Side-chain edits in a minibinder against a LysR-type domain

The target, a bacterial HTH lysR-type domain-containing protein: MEFRQLGYFVAVAEERHFGRAARRLYVTGPSLSQQIQALERDLHVTLFERSPRSVVLTPAGEVLLQHAHVLLARAERARDEVRSVGPL

The starting design, an 89-residue minibinder: SNKSKKIKKEILRAARELLRAGKASKVKKGEKKKISKKAKRRIYRLARKAKKDPDLKDVLVWAVKKAVKEGIYDGDELMRRLYRILGWQ

Predicted complex (target, then binder):
Amino acid sequence: MEFRQLGYFVAVAEERHFGRAARRLYVTGPSLSQQIQALERDLHVTLFERSPRSVVLTPAGEVLLQHAHVLLARAERARDEVRSVGPL
Amino acid sequence: SNKSKKIKKEILRAARELLRAGKASKVKKGEKKKISKKAKRRIYRLARKAKKDPDLKDVLVWAVKKAVKEGIYDGDELMRRLYRILGWQ
């Protein structure tokens, strides 16, 4: 499970639409879908229920979203703290 | 806790609304939008609710920084005061 995949997952969850998420992320729709499928295989779960007109989080997707917000926020804080120490 | 989950939802909603307001407004290249007084007050109120919960503090800062950057806002005052309320400066 990679931080980039979590970022992609959060974008799809927030947009509730793969096409809009892909555009926001500057990637193709197929590429985004493949990365979400890779994340689902890595975790051995389905994260989204898909129908012709909807994208909805599964129960596992809701759990991951709760953790993903905190993980991404903590990673950003770690980056900020490292950068505040100063250059080499 | 149910209280922390509610505050997290409020944080994410406030940041999302700020971002959408920024994207709805057009600016010239190199210009940054001002954040409304109402939006700032909402974020400061959320900061006071979140200041004793490390996870909520991190999520608030992350969500607001993202909205400021992607909404092309001048966030200097907002972020400086936000950090002060959270006890980070």

The site centers on the target helix running through His69, Val70, Leu72, Ala73 and Glu76, with Arg74, Arg77 and Asp80 supplying further charges. Target Glu14 and Arg24 form a neighboring charged patch. The binder presents mainly its third helix, with Trp62 lying against target His69, Leu72, Ala73 and Glu76.

Every structure and outcome here is computed by prediction, and none is measured. Each mutant is compared with the parent, meaning the best design so far, and its edits are carried forward only if it becomes the new parent.

Mutant 1. The edit is Lys23 to Arg, in the binder's first helix, where the lysine makes no lasting contact with the target. With arginine in place, the binder is predicted to bind about as well as before. The arginine finds no partner either, which probably explains why the swap matters little. The parent stays.

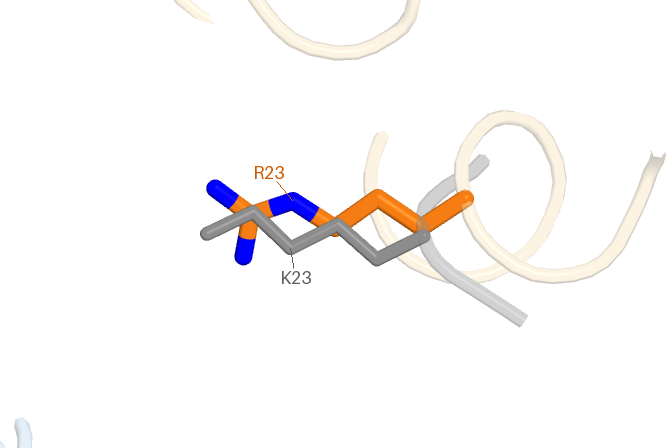
Lys23 to Arg, with no target residue near enough to draw; close-ups show the old side chain in gray, the new one in orange and target residues in blue. Dashes in these pictures mark polar contacts in a single prediction; the description keeps to bonds found in a majority of the models.

Mutant 2. Lys8 to Glu reverses a charge in the first helix, where the lysine grazes target Gln66 and His69. Carrying this edit, the modelled complex appears less stable than the parent. No reliable binding arrangement emerges. A negative charge may be unwelcome here, but there are no contacts to confirm it.

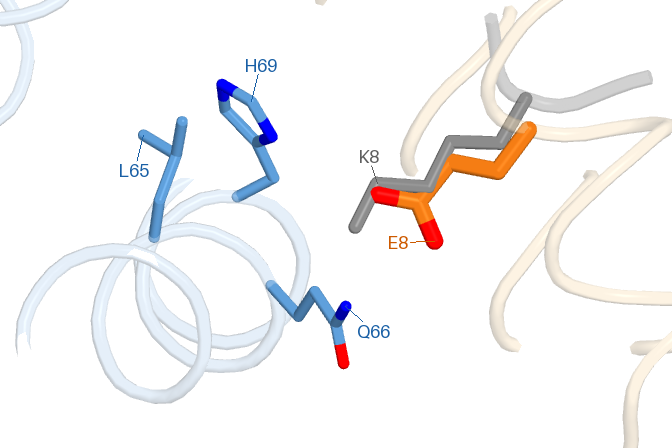
Lys8 to Glu, with target Leu65, Gln66 and His69.

Mutant 3. Arg16 to Met and Lys66 to Arg come together. Arg16, in the first helix, only brushes target Glu14, while Lys66, in the third, forms a salt bridge with it and lies near the like charge of target Arg24. The predicted outcome is a large gain in binding, and this mutant becomes the parent. Met16 packs against target Glu14, and Arg66 keeps the bridge. Binder Arg20 now pairs with target Glu15, and binder Leu19 and Lys23 reach target Arg24, although binder Asp55 and Val59 lose packing around target His69 and Val70. Closer engagement of the first helix may explain the gain, but neither edit can be credited alone.

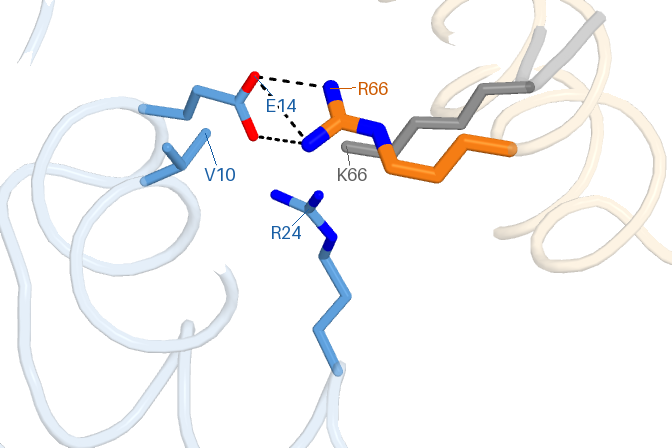
Lys66 to Arg, with target Val10, Glu14 and Arg24.

Mutant 4. The edit is Lys8 to Met. In this parent, the lysine hydrogen-bonds to target Gln66 and rests on target His69. In the prediction, the mutant looks like an improvement, and it becomes the parent. Met8 has no persistent target contact, but binder Asp55 and Val59 recover their lost packing, while some contacts with target Arg24 and Glu76 lapse. The benefit seems indirect: a neutral side chain, unlike lysine or glutamate, may let the third helix settle better.

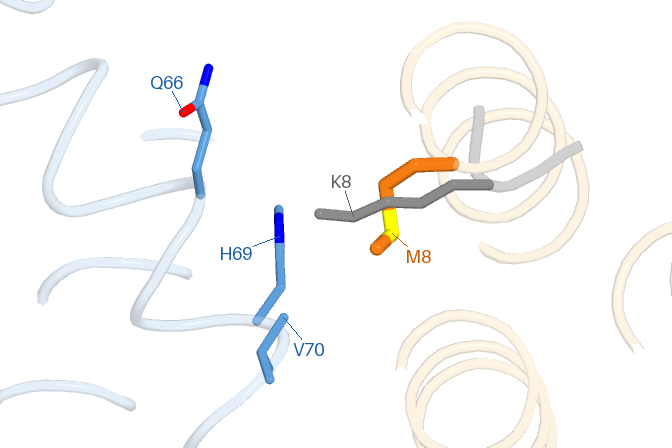
Lys8 to Met, with target Gln66, His69 and Val70.

Mutant 5. Arg66 to Gln is paired with Trp88 to Phe. The arginine bridges to target Glu14, and the tryptophan, in the binder's tail, packs against target Arg77. The predicted effect on binding is a large reduction. Phe88 still lies on target Arg77, but Gln66 loses touch with the target, and binder Lys23 leaves target Arg24. The missing salt bridge is the likelier cause, though the edits are not separated.

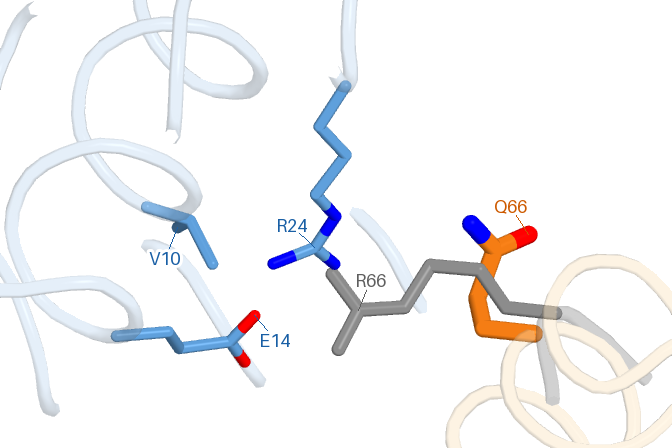
Arg66 to Gln, with target Val10, Glu14 and Arg24.

Mutant 6. Glu70 to Lys alters a third-helix residue that forms a salt bridge with target Arg24. With lysine there, the binder is expected to bind much more weakly. Lys70 finds no partner, and a new bridge from binder Asp55 to target Arg74 does not compensate. The edit replaces an attraction with a probable repulsion, which suggests that target Arg24 needs an acidic neighbor.

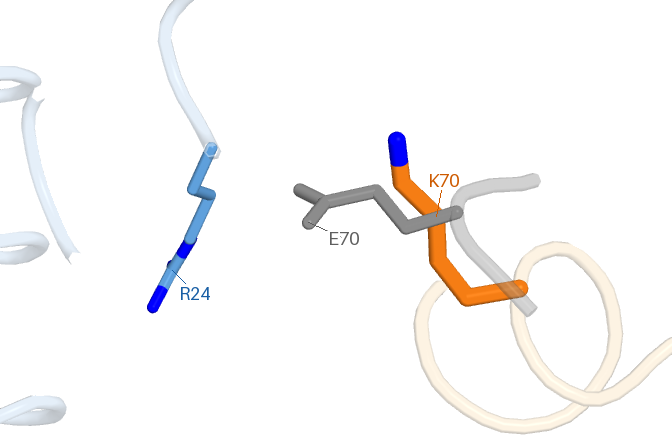
Glu70 to Lys, with target Arg24.

Mutant 7. The edits are Leu19 to Asn, Val59 to Ile and Arg66 to Lys. Leu19 lightly touches target Arg24, Val59 packs against target His69, Val70 and Ala73, and Arg66 pairs with target Glu14. The modelled complex appears far less stable than the parent, and the binder has no dependable placement. Lysine did bridge to target Glu14 in the starting design, so a polar residue at 19 or extra bulk at 59 may contribute, but blame cannot be assigned.

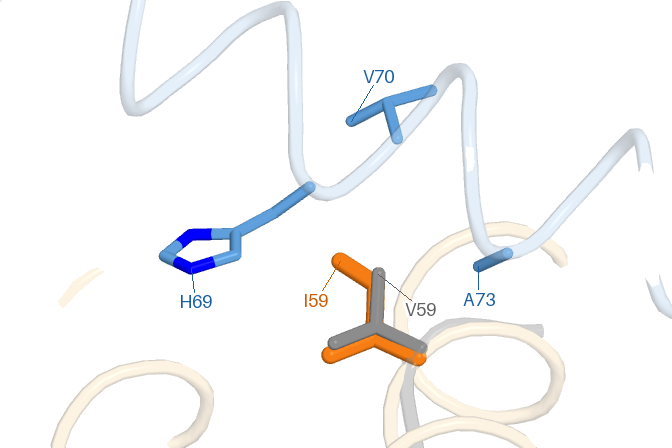
Val59 to Ile, with target His69, Val70 and Ala73.

Mutant 8. Val59 to Leu enlarges the side chain facing target His69, Val70 and Ala73, and Glu70 to Tyr replaces the partner of target Arg24. The computed outcome is a large loss of binding, again without a trustworthy docked structure. Leucine may crowd a snug spot, and tyrosine cannot supply glutamate's charge. Either could be enough.

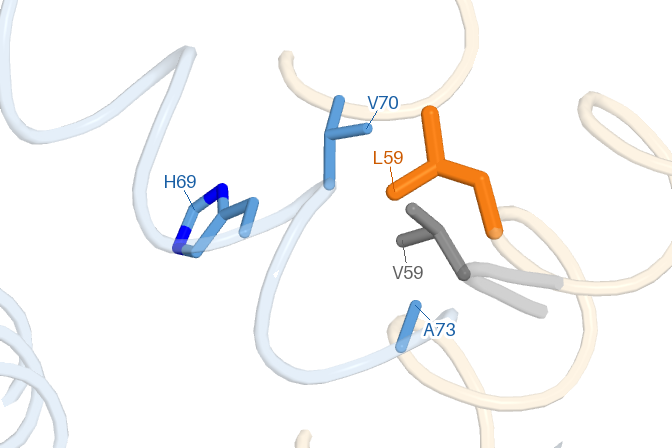
Val59 to Leu, with target His69, Val70 and Ala73.

Mutant 9. Asp58 to Asn neutralizes a third-helix residue that packs against target Ala73 and Arg77 and forms a salt bridge with the latter. As predicted, the mutant looks like a wash, so the parent stays. Asn58 keeps the packing without the bridge. Since the two side chains are nearly the same shape, fit seems to matter more than charge here.

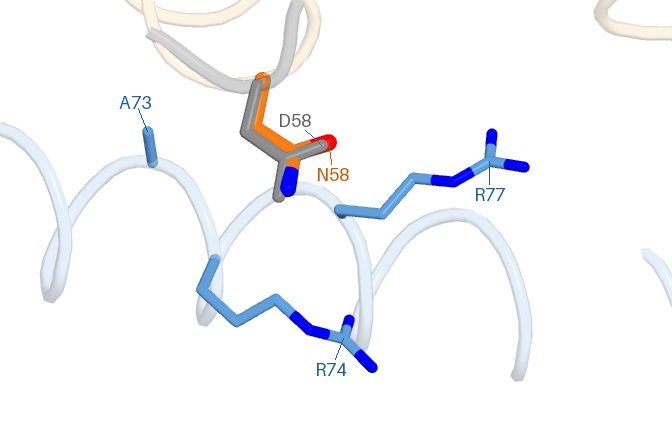
Asp58 to Asn, with target Ala73, Arg74 and Arg77.

Mutant 10. The edits are Leu12 to Phe, Lys23 to Leu and Asp55 to Glu. The old residues pack against target His69, Arg24 and Val70, respectively. The predicted effect on binding is a large reduction. Phe12 and Glu55 keep their partners, and binder Trp62 regains target Glu76, but Leu23 lets go of target Arg24. That loss or the bulk of phenylalanine could be responsible; this mutant cannot distinguish them.

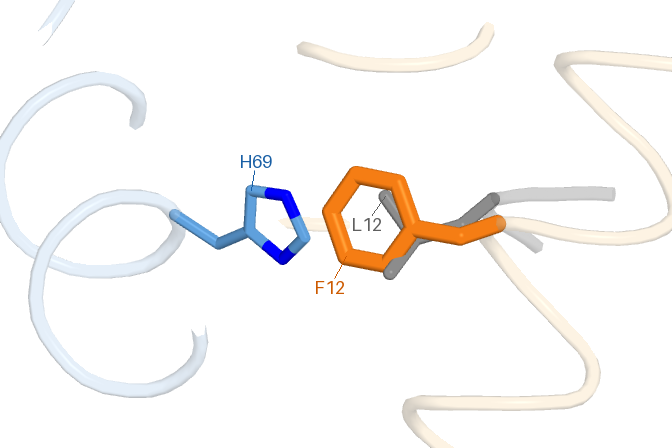
Leu12 to Phe, with target His69.

Mutant 11. Arg66 to Met is the only edit, at the residue that bridges to target Glu14. With methionine in place, the binder is predicted to bind far worse, and it finds no convincing position on the target. Methionine is long and flexible but uncharged, so reach alone seems insufficient. Removing the positive charge beside target Arg24 evidently does not make up for the lost bridge.

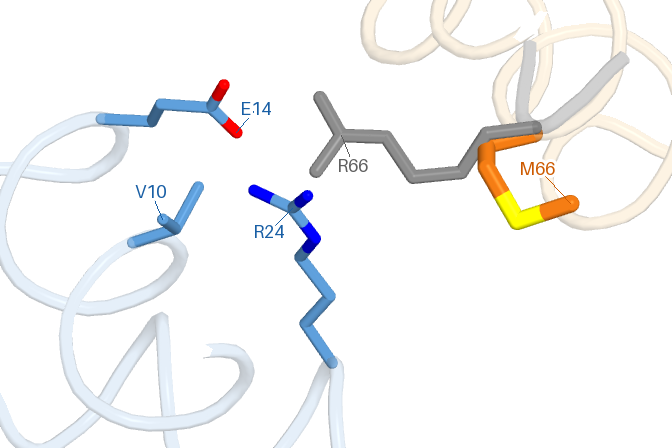
Arg66 to Met, with target Val10, Glu14 and Arg24.

Mutant 12. Asp58 to Glu comes with Lys65 to Ala. Asp58 lies on target Ala73 and pairs with target Arg77, while Lys65, also in the third helix, bridges to target Glu76 and Asp80. Carrying both edits, the modelled complex appears much less stable than the parent. Glu58 keeps its bridge but packs against target Arg74 instead, Ala65 reaches nothing, and binder Glu70 loses target Arg24. Leaving the target's acidic pair without its lysine is a plausible cause, though the longer residue at 58 may also disturb the fit.

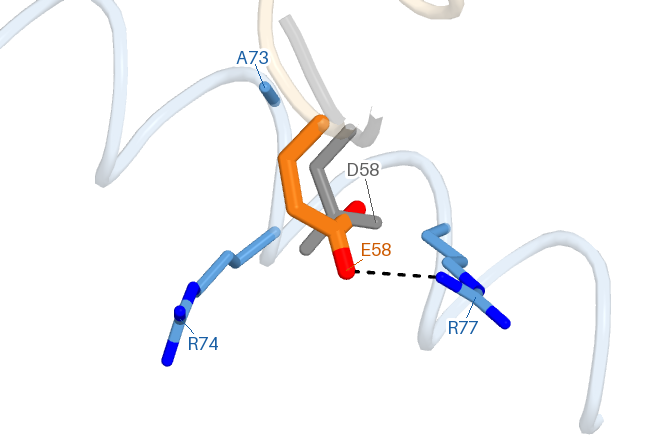
Asp58 to Glu, with target Ala73, Arg74 and Arg77.

Mutant 13. Asp55 to Glu is now made alone, at the third-helix position that rests on target Val70. The predicted outcome is a gain in binding, and this mutant becomes the parent. Glu55 still packs against target Val70, while binder Trp62 regains target Glu76 and binder Val59 loses target His69. The extra methylene may give better nonpolar contact while preserving the charge. The loss in mutant 10 therefore probably came from its other edits.

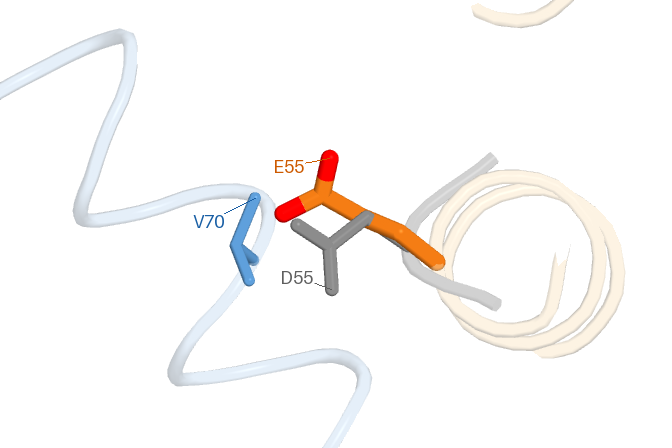
Asp55 to Glu, with target Val70.

Mutant 14. Glu55 to Tyr puts an aromatic ring at the same position beside target Val70. In the prediction, the mutant looks like a long step backward. Tyr55 makes no lasting target contact. Both acids manage to pack here, so the ring may be too bulky, or the negative charge may be useful near target Arg74.

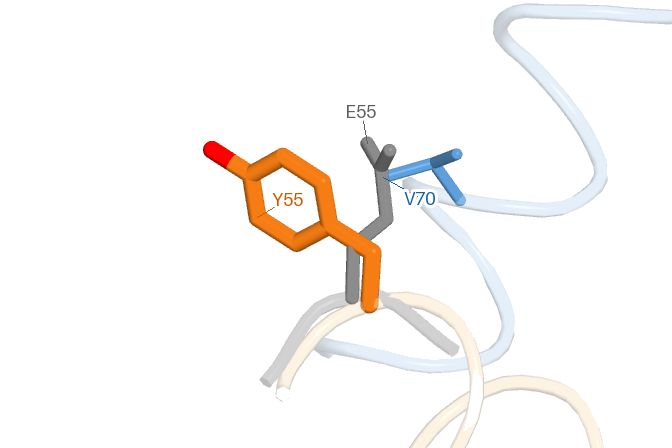
Glu55 to Tyr, with target Val70.

Mutant 15. Val61 to Asn changes a third-helix residue that only skims target Asp80. The predicted effect on binding is a large reduction, with no well-defined complex. So faint a contact does not explain the result. Valine may instead support the binder's own fold, where polar asparagine, a poor helix former, would serve badly.

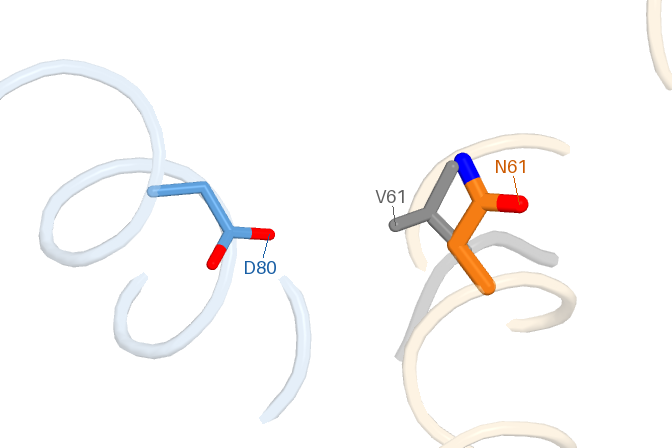
Val61 to Asn, with target Asp80.

Mutant 16. Arg66 to Asn puts a short amide in place of the partner of target Glu14. With this edit, the binder is expected to bind much less well. Asn66 holds no contact with the target, presumably because it has neither the length nor the charge to engage the glutamate.

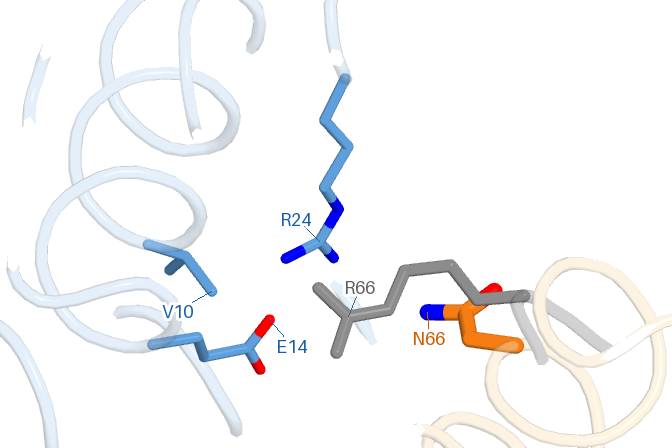
Arg66 to Asn, with target Val10, Glu14 and Arg24.

Mutant 17. Arg66 to Tyr offers a ring and a hydroxyl where the arginine bridges to target Glu14. The modelled complex appears far less stable than the parent, and no reliable arrangement is found. Neutral residues of quite different shapes have now fared alike at 66, which points to positive charge as the requirement.

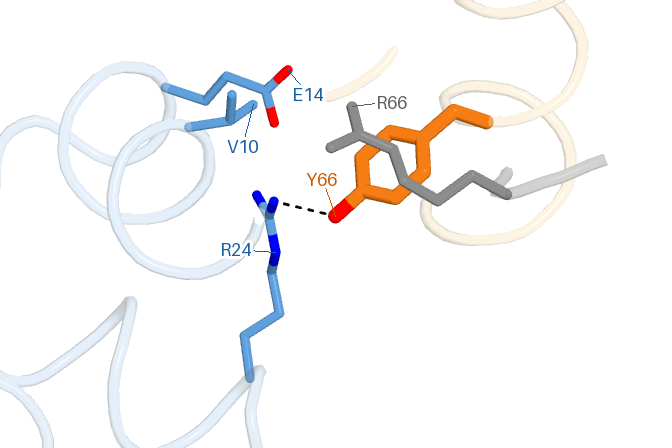
Arg66 to Tyr, with target Val10, Glu14 and Arg24.

Mutant 18. The edits are Lys23 to Arg, Tyr83 to Arg and Trp88 to Arg. Lys23 packs against target Arg24, Tyr83 in the fourth helix hydrogen-bonds to target Asp80, and Trp88 lies on target Arg77. The computed outcome is a gain in binding, and this mutant becomes the parent. Binder Arg23 keeps its packing and adds a hydrogen bond to target Tyr26, Arg83 forms a salt bridge with target Asp80, and Arg88 stays on target Arg77 despite their like charges. The new polar contacts plausibly help, but their shares are unknown. The same edit at 23 made no contact in mutant 1, so its role seems to depend on the surrounding design.

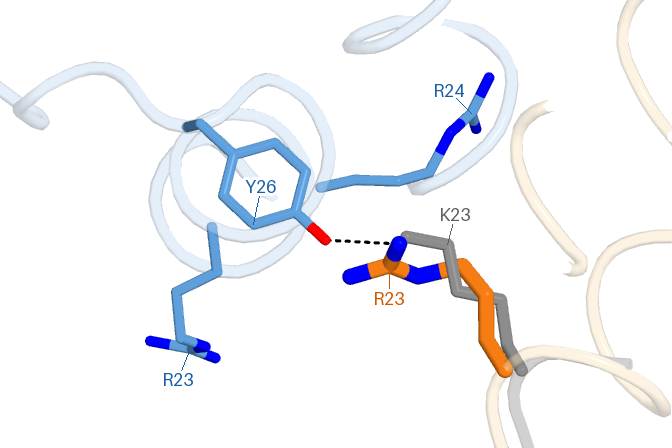
Lys23 to Arg, with target Arg23, Arg24 and Tyr26.

Mutant 19. Arg23 to Met accompanies Glu70 to Gln. Binder Arg23 packs against target Arg24 and hydrogen-bonds to target Tyr26, while Glu70 bridges to target Arg24. In the prediction, the mutant looks like a step backward. Met23 keeps the packing but loses the hydrogen bond, and Gln70 trades the salt bridge for a hydrogen bond. Either change could account for the decline.

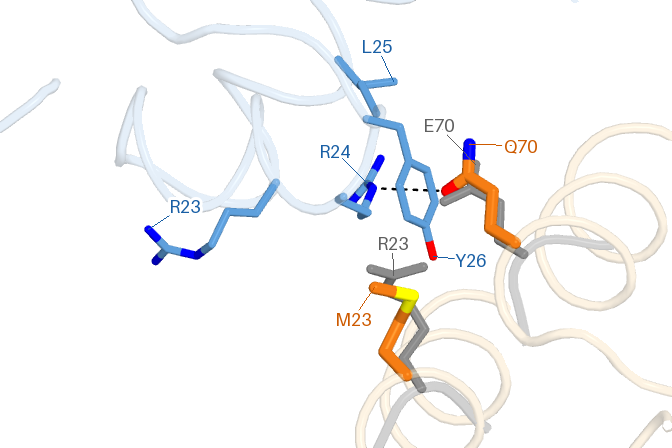
Arg23 to Met and Glu70 to Gln, with target Arg23, Arg24, Leu25 and Tyr26.

The best design overall is mutant 18, which has a confidently modelled interface and is predicted to bind far better than the starting design. It carries Lys8 to Met, Arg16 to Met, Lys23 to Arg, Asp55 to Glu, Lys66 to Arg, Tyr83 to Arg and Trp88 to Arg.

Its sequence: SNKSKKIMKEILRAAMELLRAGRASKVKKGEKKKISKKAKRRIYRLARKAKKDPELKDVLVWAVKRAVKEGIYDGDELMRRLRRILGRQ

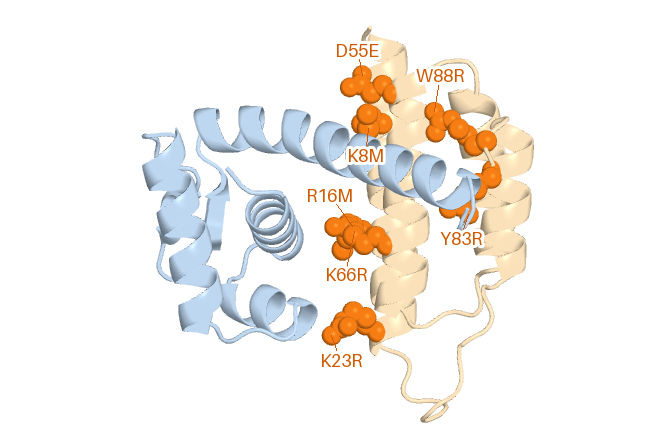
The whole final complex, with the target in pale blue, the binder in pale orange and side chains that differ from the start as orange spheres.

What the predictions favor against this target is a packed center with matched charges around it. The center is binder Trp62, never edited, on target His69, Leu72, Ala73 and Glu76, flanked by binder Leu12 and Val59. Beside it, the predictions favor glutamate at binder position 55 against target Val70, and accept either aspartate or asparagine at 58.

The clearest charge preferences are arginine at binder position 66 for target Glu14 and glutamate at 70 for target Arg24. On evidence from combined edits, the predictions also favor Lys65 and Arg83 facing the target's acidic Glu76 and Asp80 patch, Met16 against target Glu14, and binder Arg23 reaching target Tyr26. At binder position 8, they prefer methionine to lysine.

The predictions argue against neutral residues at binder position 66, lysine at 70, glutamate at 8, tyrosine at 55 and asparagine at 61. Larger side chains at 12 and 59 also deserve caution, though they were tried only alongside other edits.